Q: The target is the probable Fe(2+)-trafficking protein: MKKIYCMKLQKQLEGFDESPFPGPIGQKILKHISKKAWQMWLDRQVMLINEYQLNTFDPKAQTFLKEQMETFLFSKDQEPPPPPGYTETKKNK

The starting nanobody, numbered sequentially along its chain, is: QVQLVESGGGLVQAEGSLRLSCLVSGDTFNLALLGWYRQAPGKQREFVARIDMFGGTDYADSVRGRFTISKDNSKKTLYLQMGSLQPEDTAVYYCRLRSVDTYWGQGTQVTVSS

A: The structures and outcomes here all come from computational prediction, with no binding measured.

Q: How does Leu33Arg+Arg96Tyr fare? Leu33 in CDR1 rests against target Pro20 and Pro22, while Arg96 in CDR3 forms a salt bridge with target Glu18.

A: This candidate is expected to be a much weaker binder than the template, here the starting design. No reliable binding mode emerges. Putting a charge beside the prolines or removing the partner of Glu18 could each be responsible.

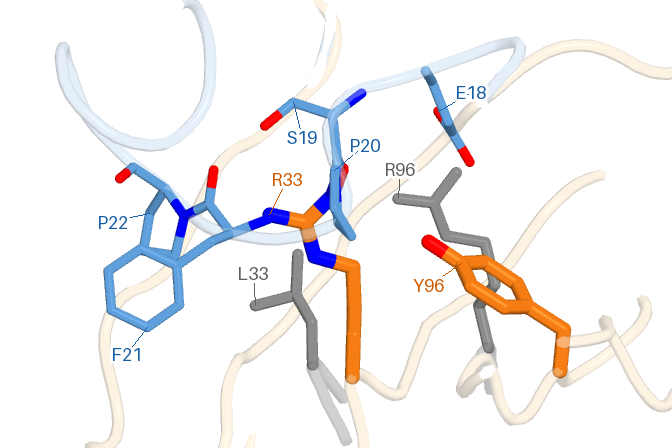
Leu33Arg+Arg96Tyr near target Glu18, Pro20 and Pro22, with old side chains gray, new ones orange and target residues blue. Only one of the repeated predictions is pictured each time, with dashes for its possible hydrogen bonds; some don't hold up in repeat predictions, and the text doesn't count them.

Q: What about Arg98His+Asp101Phe in CDR3? Arg98 pairs with target Glu18, touches Pro20 and hydrogen-bonds to the backbone of Glu18 and Ser19. Asp101 pairs with target Lys35.

A: It is far inferior by the score, and its placement is uncertain. Giving up both salt bridges together may be too costly.

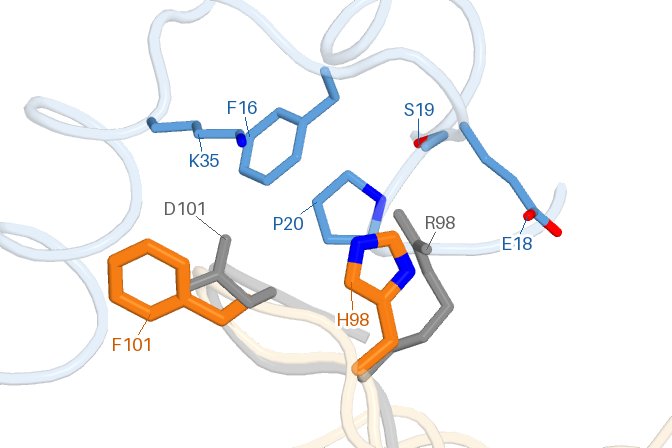
Arg98His+Asp101Phe beside target Glu18, Pro20 and Lys35.

Q: Next is Phe54Arg+Ser99Leu. Phe54 in CDR2 lies against target Phe21, Leu65, Lys66 and Met69, with a backbone hydrogen bond to Gln62. Ser99 makes one to target Trp38.

A: Much weaker binding is expected, with no dependable structure for the complex. Arginine probably suits that largely hydrophobic patch poorly, though Leu99 may share the blame.

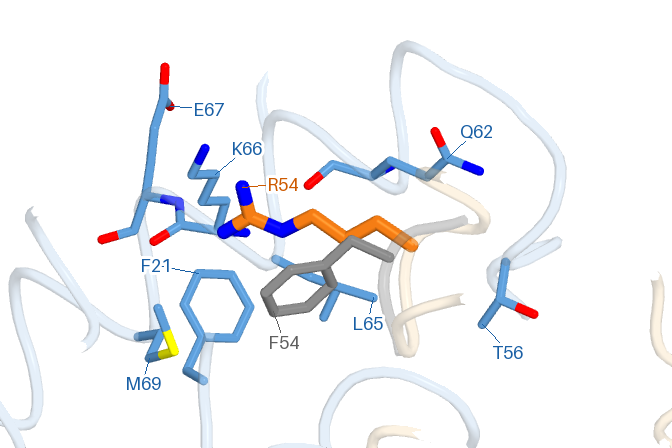
Phe54Arg overlaid on the template's pose, near target Phe21, Leu65 and Lys66.

Q: And Phe54Leu alone, at that same patch?

A: By the score, it is inferior. Leucine still meets target Phe21, Leu65 and Lys66, but loses Met69 and the Gln62 hydrogen bond. The broad aromatic ring apparently fills this site better.

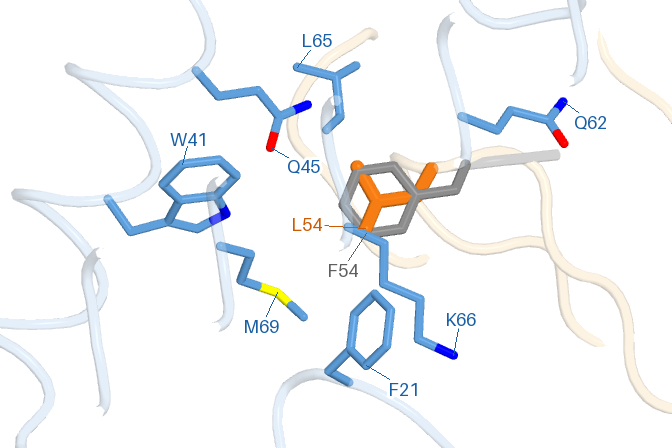
Phe54Leu among target Phe21, Gln62, Leu65, Lys66 and Met69.

Q: What happens with Leu33Ile+Asp52Gly? Leu33 touches the target's prolines, and Asp52 in CDR2 touches target Phe21 and Pro22.

A: The candidate is expected to be a far weaker binder and cannot be placed reliably. Isoleucine branches closer to the backbone and glycine has no side chain, so either could spoil the fit.

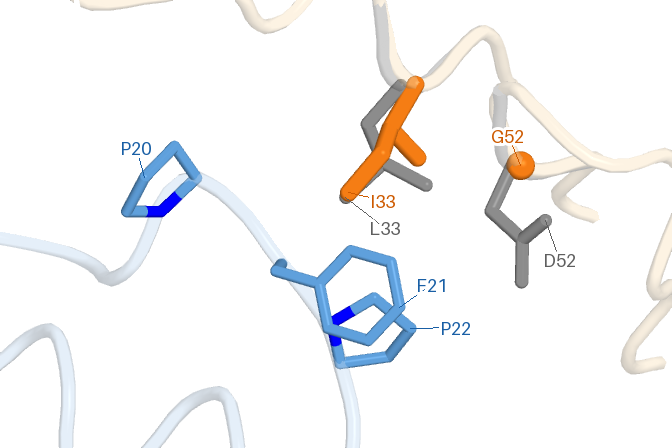
Leu33Ile+Asp52Gly overlaid on the template's pose, beside target Pro20, Phe21 and Pro22.

Q: What does Ser99Asp do, where the backbone hydrogen-bonds to target Trp38?

A: It is expected to be a stronger binder and becomes the template. The Trp38 bond persists, while binder Arg98 loses its bond to target Ser19 and binder Asp101 loses its bridge to target Lys35. These contacts do not explain the gain.

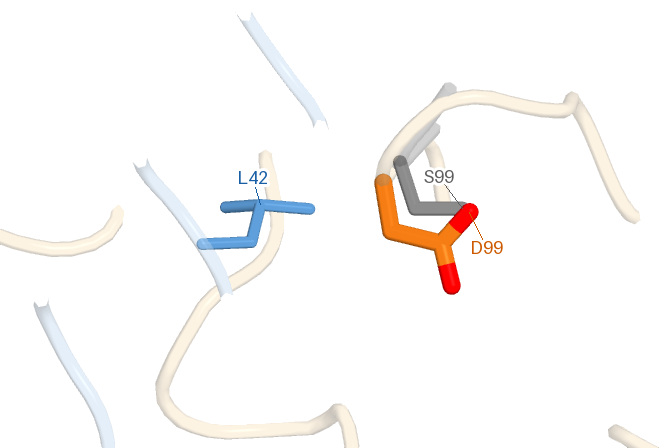
Ser99Asp near target Leu42.

Q: How about Thr28Ser+Arg98Leu? Thr28 in CDR1 has no consistent contact. Arg98 now pairs with target Asp17, bonds to the Glu18 backbone and touches Glu18 and Pro20.

A: The two designs are about level by the score, so the template stays. Leu98 lies against target Phe16 and Pro20, suggesting that hydrophobic packing can replace arginine's polar bonds. Elsewhere, binder Met53 gains target Gln45 and Thr56, while binder Leu31 loses Gln45 and Val46.

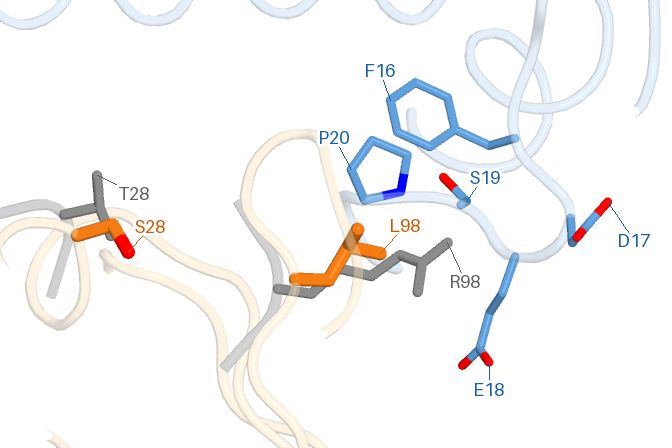
Thr28Ser+Arg98Leu with target Phe16, Asp17, Glu18 and Pro20.

Q: Gly56 in the binder's CDR2 makes no lasting contact. What comes of Gly56Thr?

A: A much weaker binder is expected. The threonine only grazes target Lys66, and binder Phe54 gains target Gln62 but loses Met69. Those shifts hardly account for so large a drop.

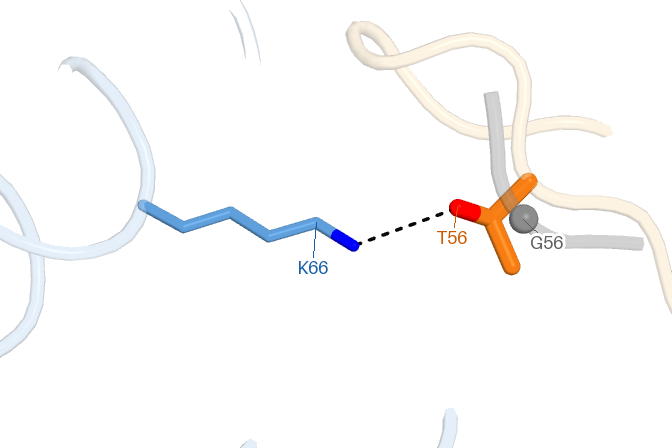
Gly56Thr beside target Lys66.

Q: And Asp58Ser+Arg98Leu? Asp58 in CDR2 has no regular contact, and Arg98 still holds target Asp17, Glu18 and Pro20.

A: This one is superior by the score, and both mutations enter the template. Leu98 meets target Phe16, Glu18 and Pro20, while Ser58 stays free of the target. Target Glu18 gains a hydrogen bond from framework Tyr37 and a salt bridge from binder Arg50. Removing a negative charge may help these binder residues receive the glutamate, but neither mutation appears alone.

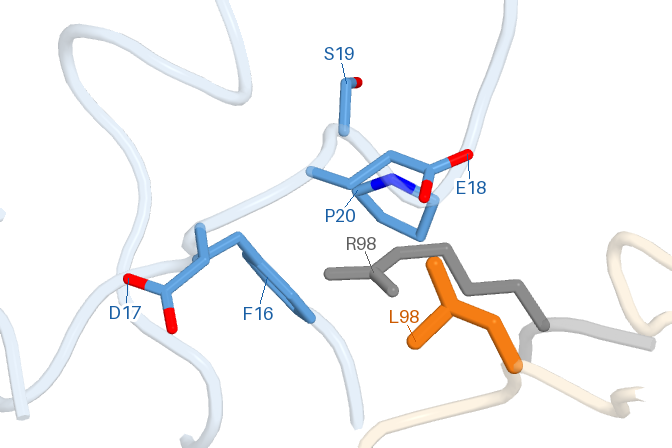
Arg98Leu beside target Phe16, Glu18 and Pro20.

Q: What about Phe54Ile+Val100Ile? Phe54 now contacts target Phe21, Thr56, Gln62, Leu65 and Lys66. Val100 in CDR3 sits against target Lys35 and Gln39.

A: It is far inferior by the score, with no trustworthy binding mode. Losing the ring is a plausible cause, given Phe54Leu, but the larger Ile100 may contribute.

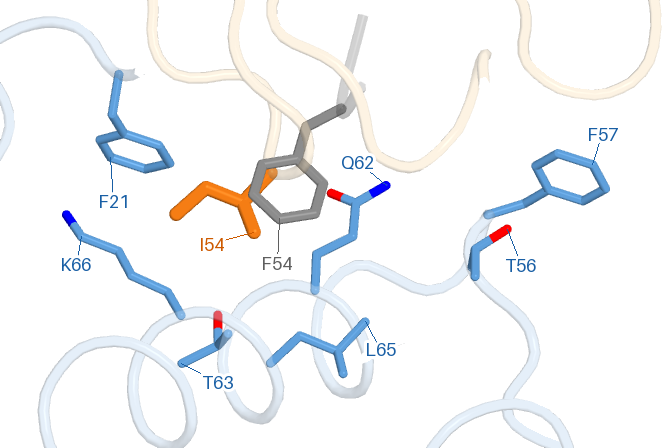
Phe54Ile among target Phe21, Thr56, Gln62, Leu65 and Lys66.

Q: Neither Asn30 in CDR1 nor Gly56 holds a steady contact. How does Asn30Arg+Gly56Thr do?

A: Stronger binding is expected, and the pair joins the template. Arg30 brushes target Ile49, Leu54 and Thr56, and binder Leu31 gains Ile49. The binder's own Thr56 makes no stable contact. Gly56Thr alone does badly, which points toward Arg30, but that result comes from a different template, so the credit is uncertain.

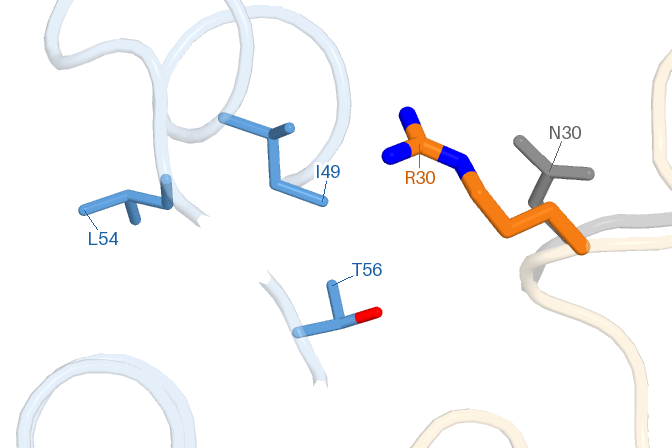
Asn30Arg near target Ile49, Leu54 and Thr56.

Q: Then Arg30Phe+Asp52Asn? Arg30 has those light contacts, and Asp52 rests on target Pro22.

A: By the score, the candidate is greatly inferior. Phe30 lies against target Thr56, but Asn52 only skims Pro22. Binder Leu31 loses target Ile49, and binder Phe54 loses Phe21. Either mutation might displace these hydrophobic contacts.

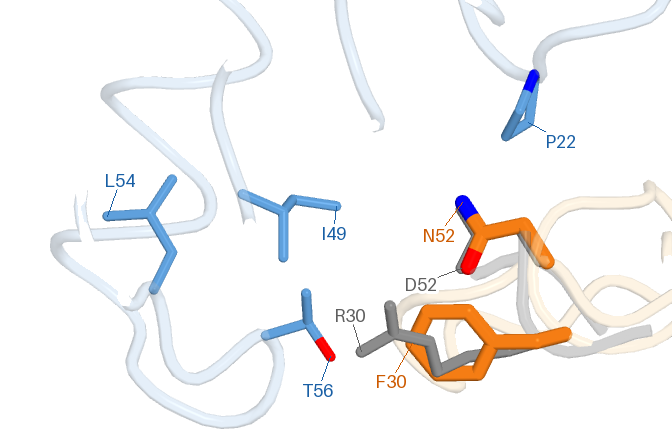
Arg30Phe+Asp52Asn with target Pro22, Ile49, Leu54 and Thr56.

Q: What of Thr56Ser+Val100Thr? Binder Thr56 has no firm contact, and Val100 touches target Lys35 and Gln39.

A: It is expected to be a much weaker binder. Ser56 remains unengaged, while Thr100 keeps Lys35 and hydrogen-bonds to Gln39. That bond may not repay the loss of nonpolar packing, although the change at binder position 56 could also matter.

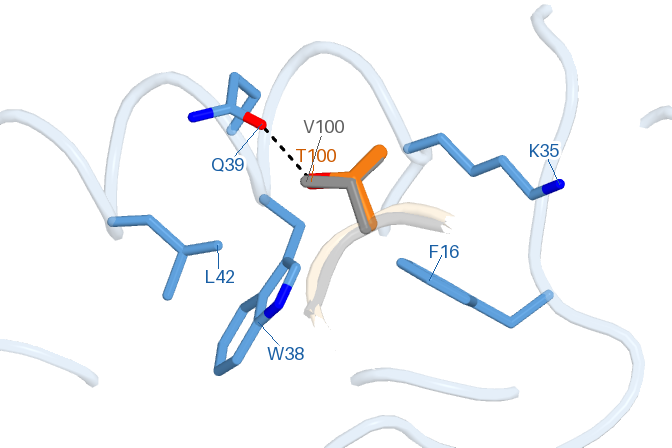
Val100Thr near target Lys35, Trp38 and Gln39.

Q: And Arg96Tyr alone, replacing a residue that pairs with target Glu18?

A: The result is inferior by the score. Tyrosine finds no lasting contact, so the lost charge pairing is the likely cost.

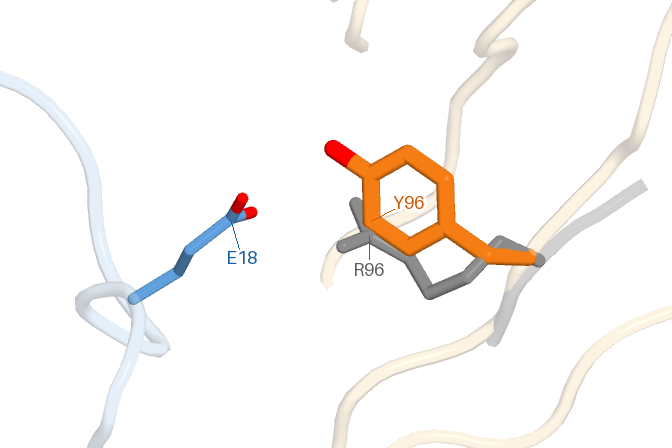
Arg96Tyr beside target Glu18.

Q: How does Gly55Ile+Leu98Lys fare? Gly55 in CDR2 just grazes target Phe57, and Leu98 covers target Phe16, Glu18 and Pro20.

A: Far weaker binding is expected. Ile55 packs against Phe57, and Lys98 bonds to the Glu18 backbone and gains Ser19 but leaves Phe16. Binder Tyr37 and Arg50 both release Glu18. Lysine may disturb that network, or isoleucine may strain CDR2.

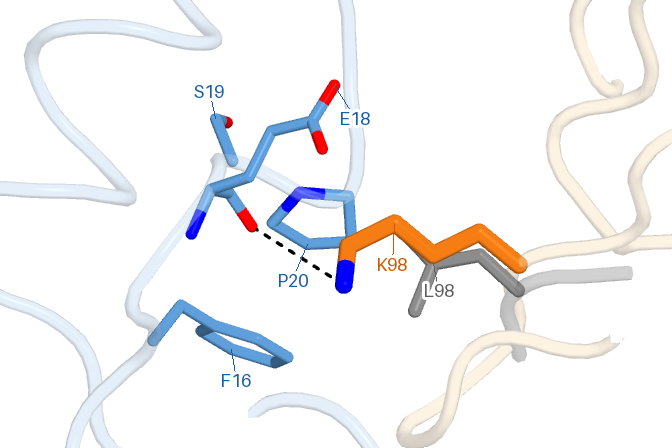
Leu98Lys beside target Phe16, Glu18, Ser19 and Pro20.

Q: What about Phe54Ile+Asp101Tyr? Phe54 occupies the target patch around Phe21 and Leu65, and Asp101 again pairs with target Lys35.

A: It is much inferior by the score, and the complex has no credible arrangement. Both the aromatic ring and the acidic partner for Lys35 disappear, and their effects cannot be separated.

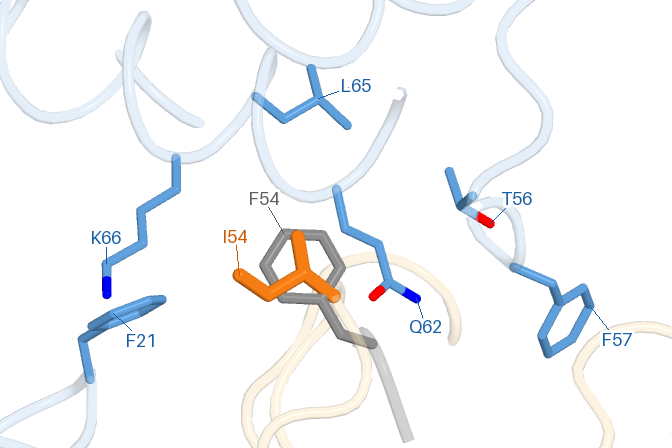
Phe54Ile among target Phe21, Gln62, Leu65 and Lys66.

Q: Which design comes out best overall?

A: The template carrying Asn30Arg+Gly56Thr+Asp58Ser+Arg98Leu+Ser99Asp. It is expected to be a much stronger binder than the start, with a confidently predicted interface: QVQLVESGGGLVQAEGSLRLSCLVSGDTFRLALLGWYRQAPGKQREFVARIDMFGTTSYADSVRGRFTISKDNSKKTLYLQMGSLQPEDTAVYYCRLLDVDTYWGQGTQVTVSS

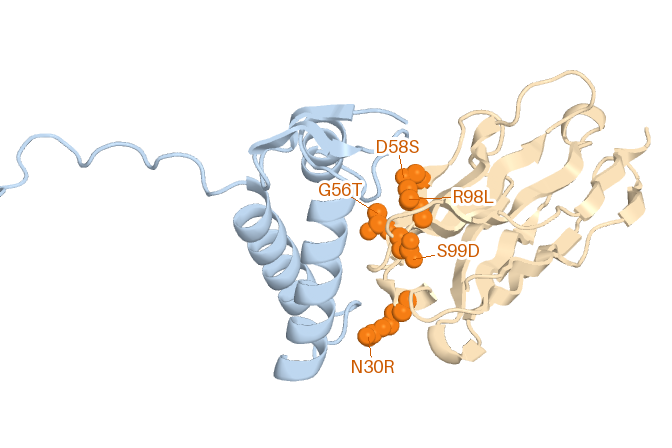
The final complex, with the target pale blue, the binder pale orange and side chains that differ from the start as orange spheres.

Q: What does this target want from a binder?

A: The predictions favor an aromatic Phe54 against target Phe21, Gln62, Leu65 and Lys66. They also favor surrounding target Glu18 with the positive charges of Arg50 and Arg96 and a hydrogen bond from Tyr37. Beside these, hydrophobic Leu98 covers target Phe16 and Pro20, while Leu33 and Asp52 fit against the target's prolines.

Along the target's helices, the favored design places Val100 against Lys35 and Gln39, acidic Asp101 opposite Lys35, Met53 on Gln45, and Leu31 on Ile49 with Arg30 nearby. Asp99 bonds through its backbone to target Trp38 and is preferred to serine for unclear reasons.

The clearest things to avoid are replacing the Phe54 ring with an aliphatic side chain and giving up the Arg96 salt bridge. Changes at binder positions 33, 52, 55, 100 and 101 also fare badly, though only in pairs. Binder position 56 calls for caution, since threonine there appears in both a large loss and a gain.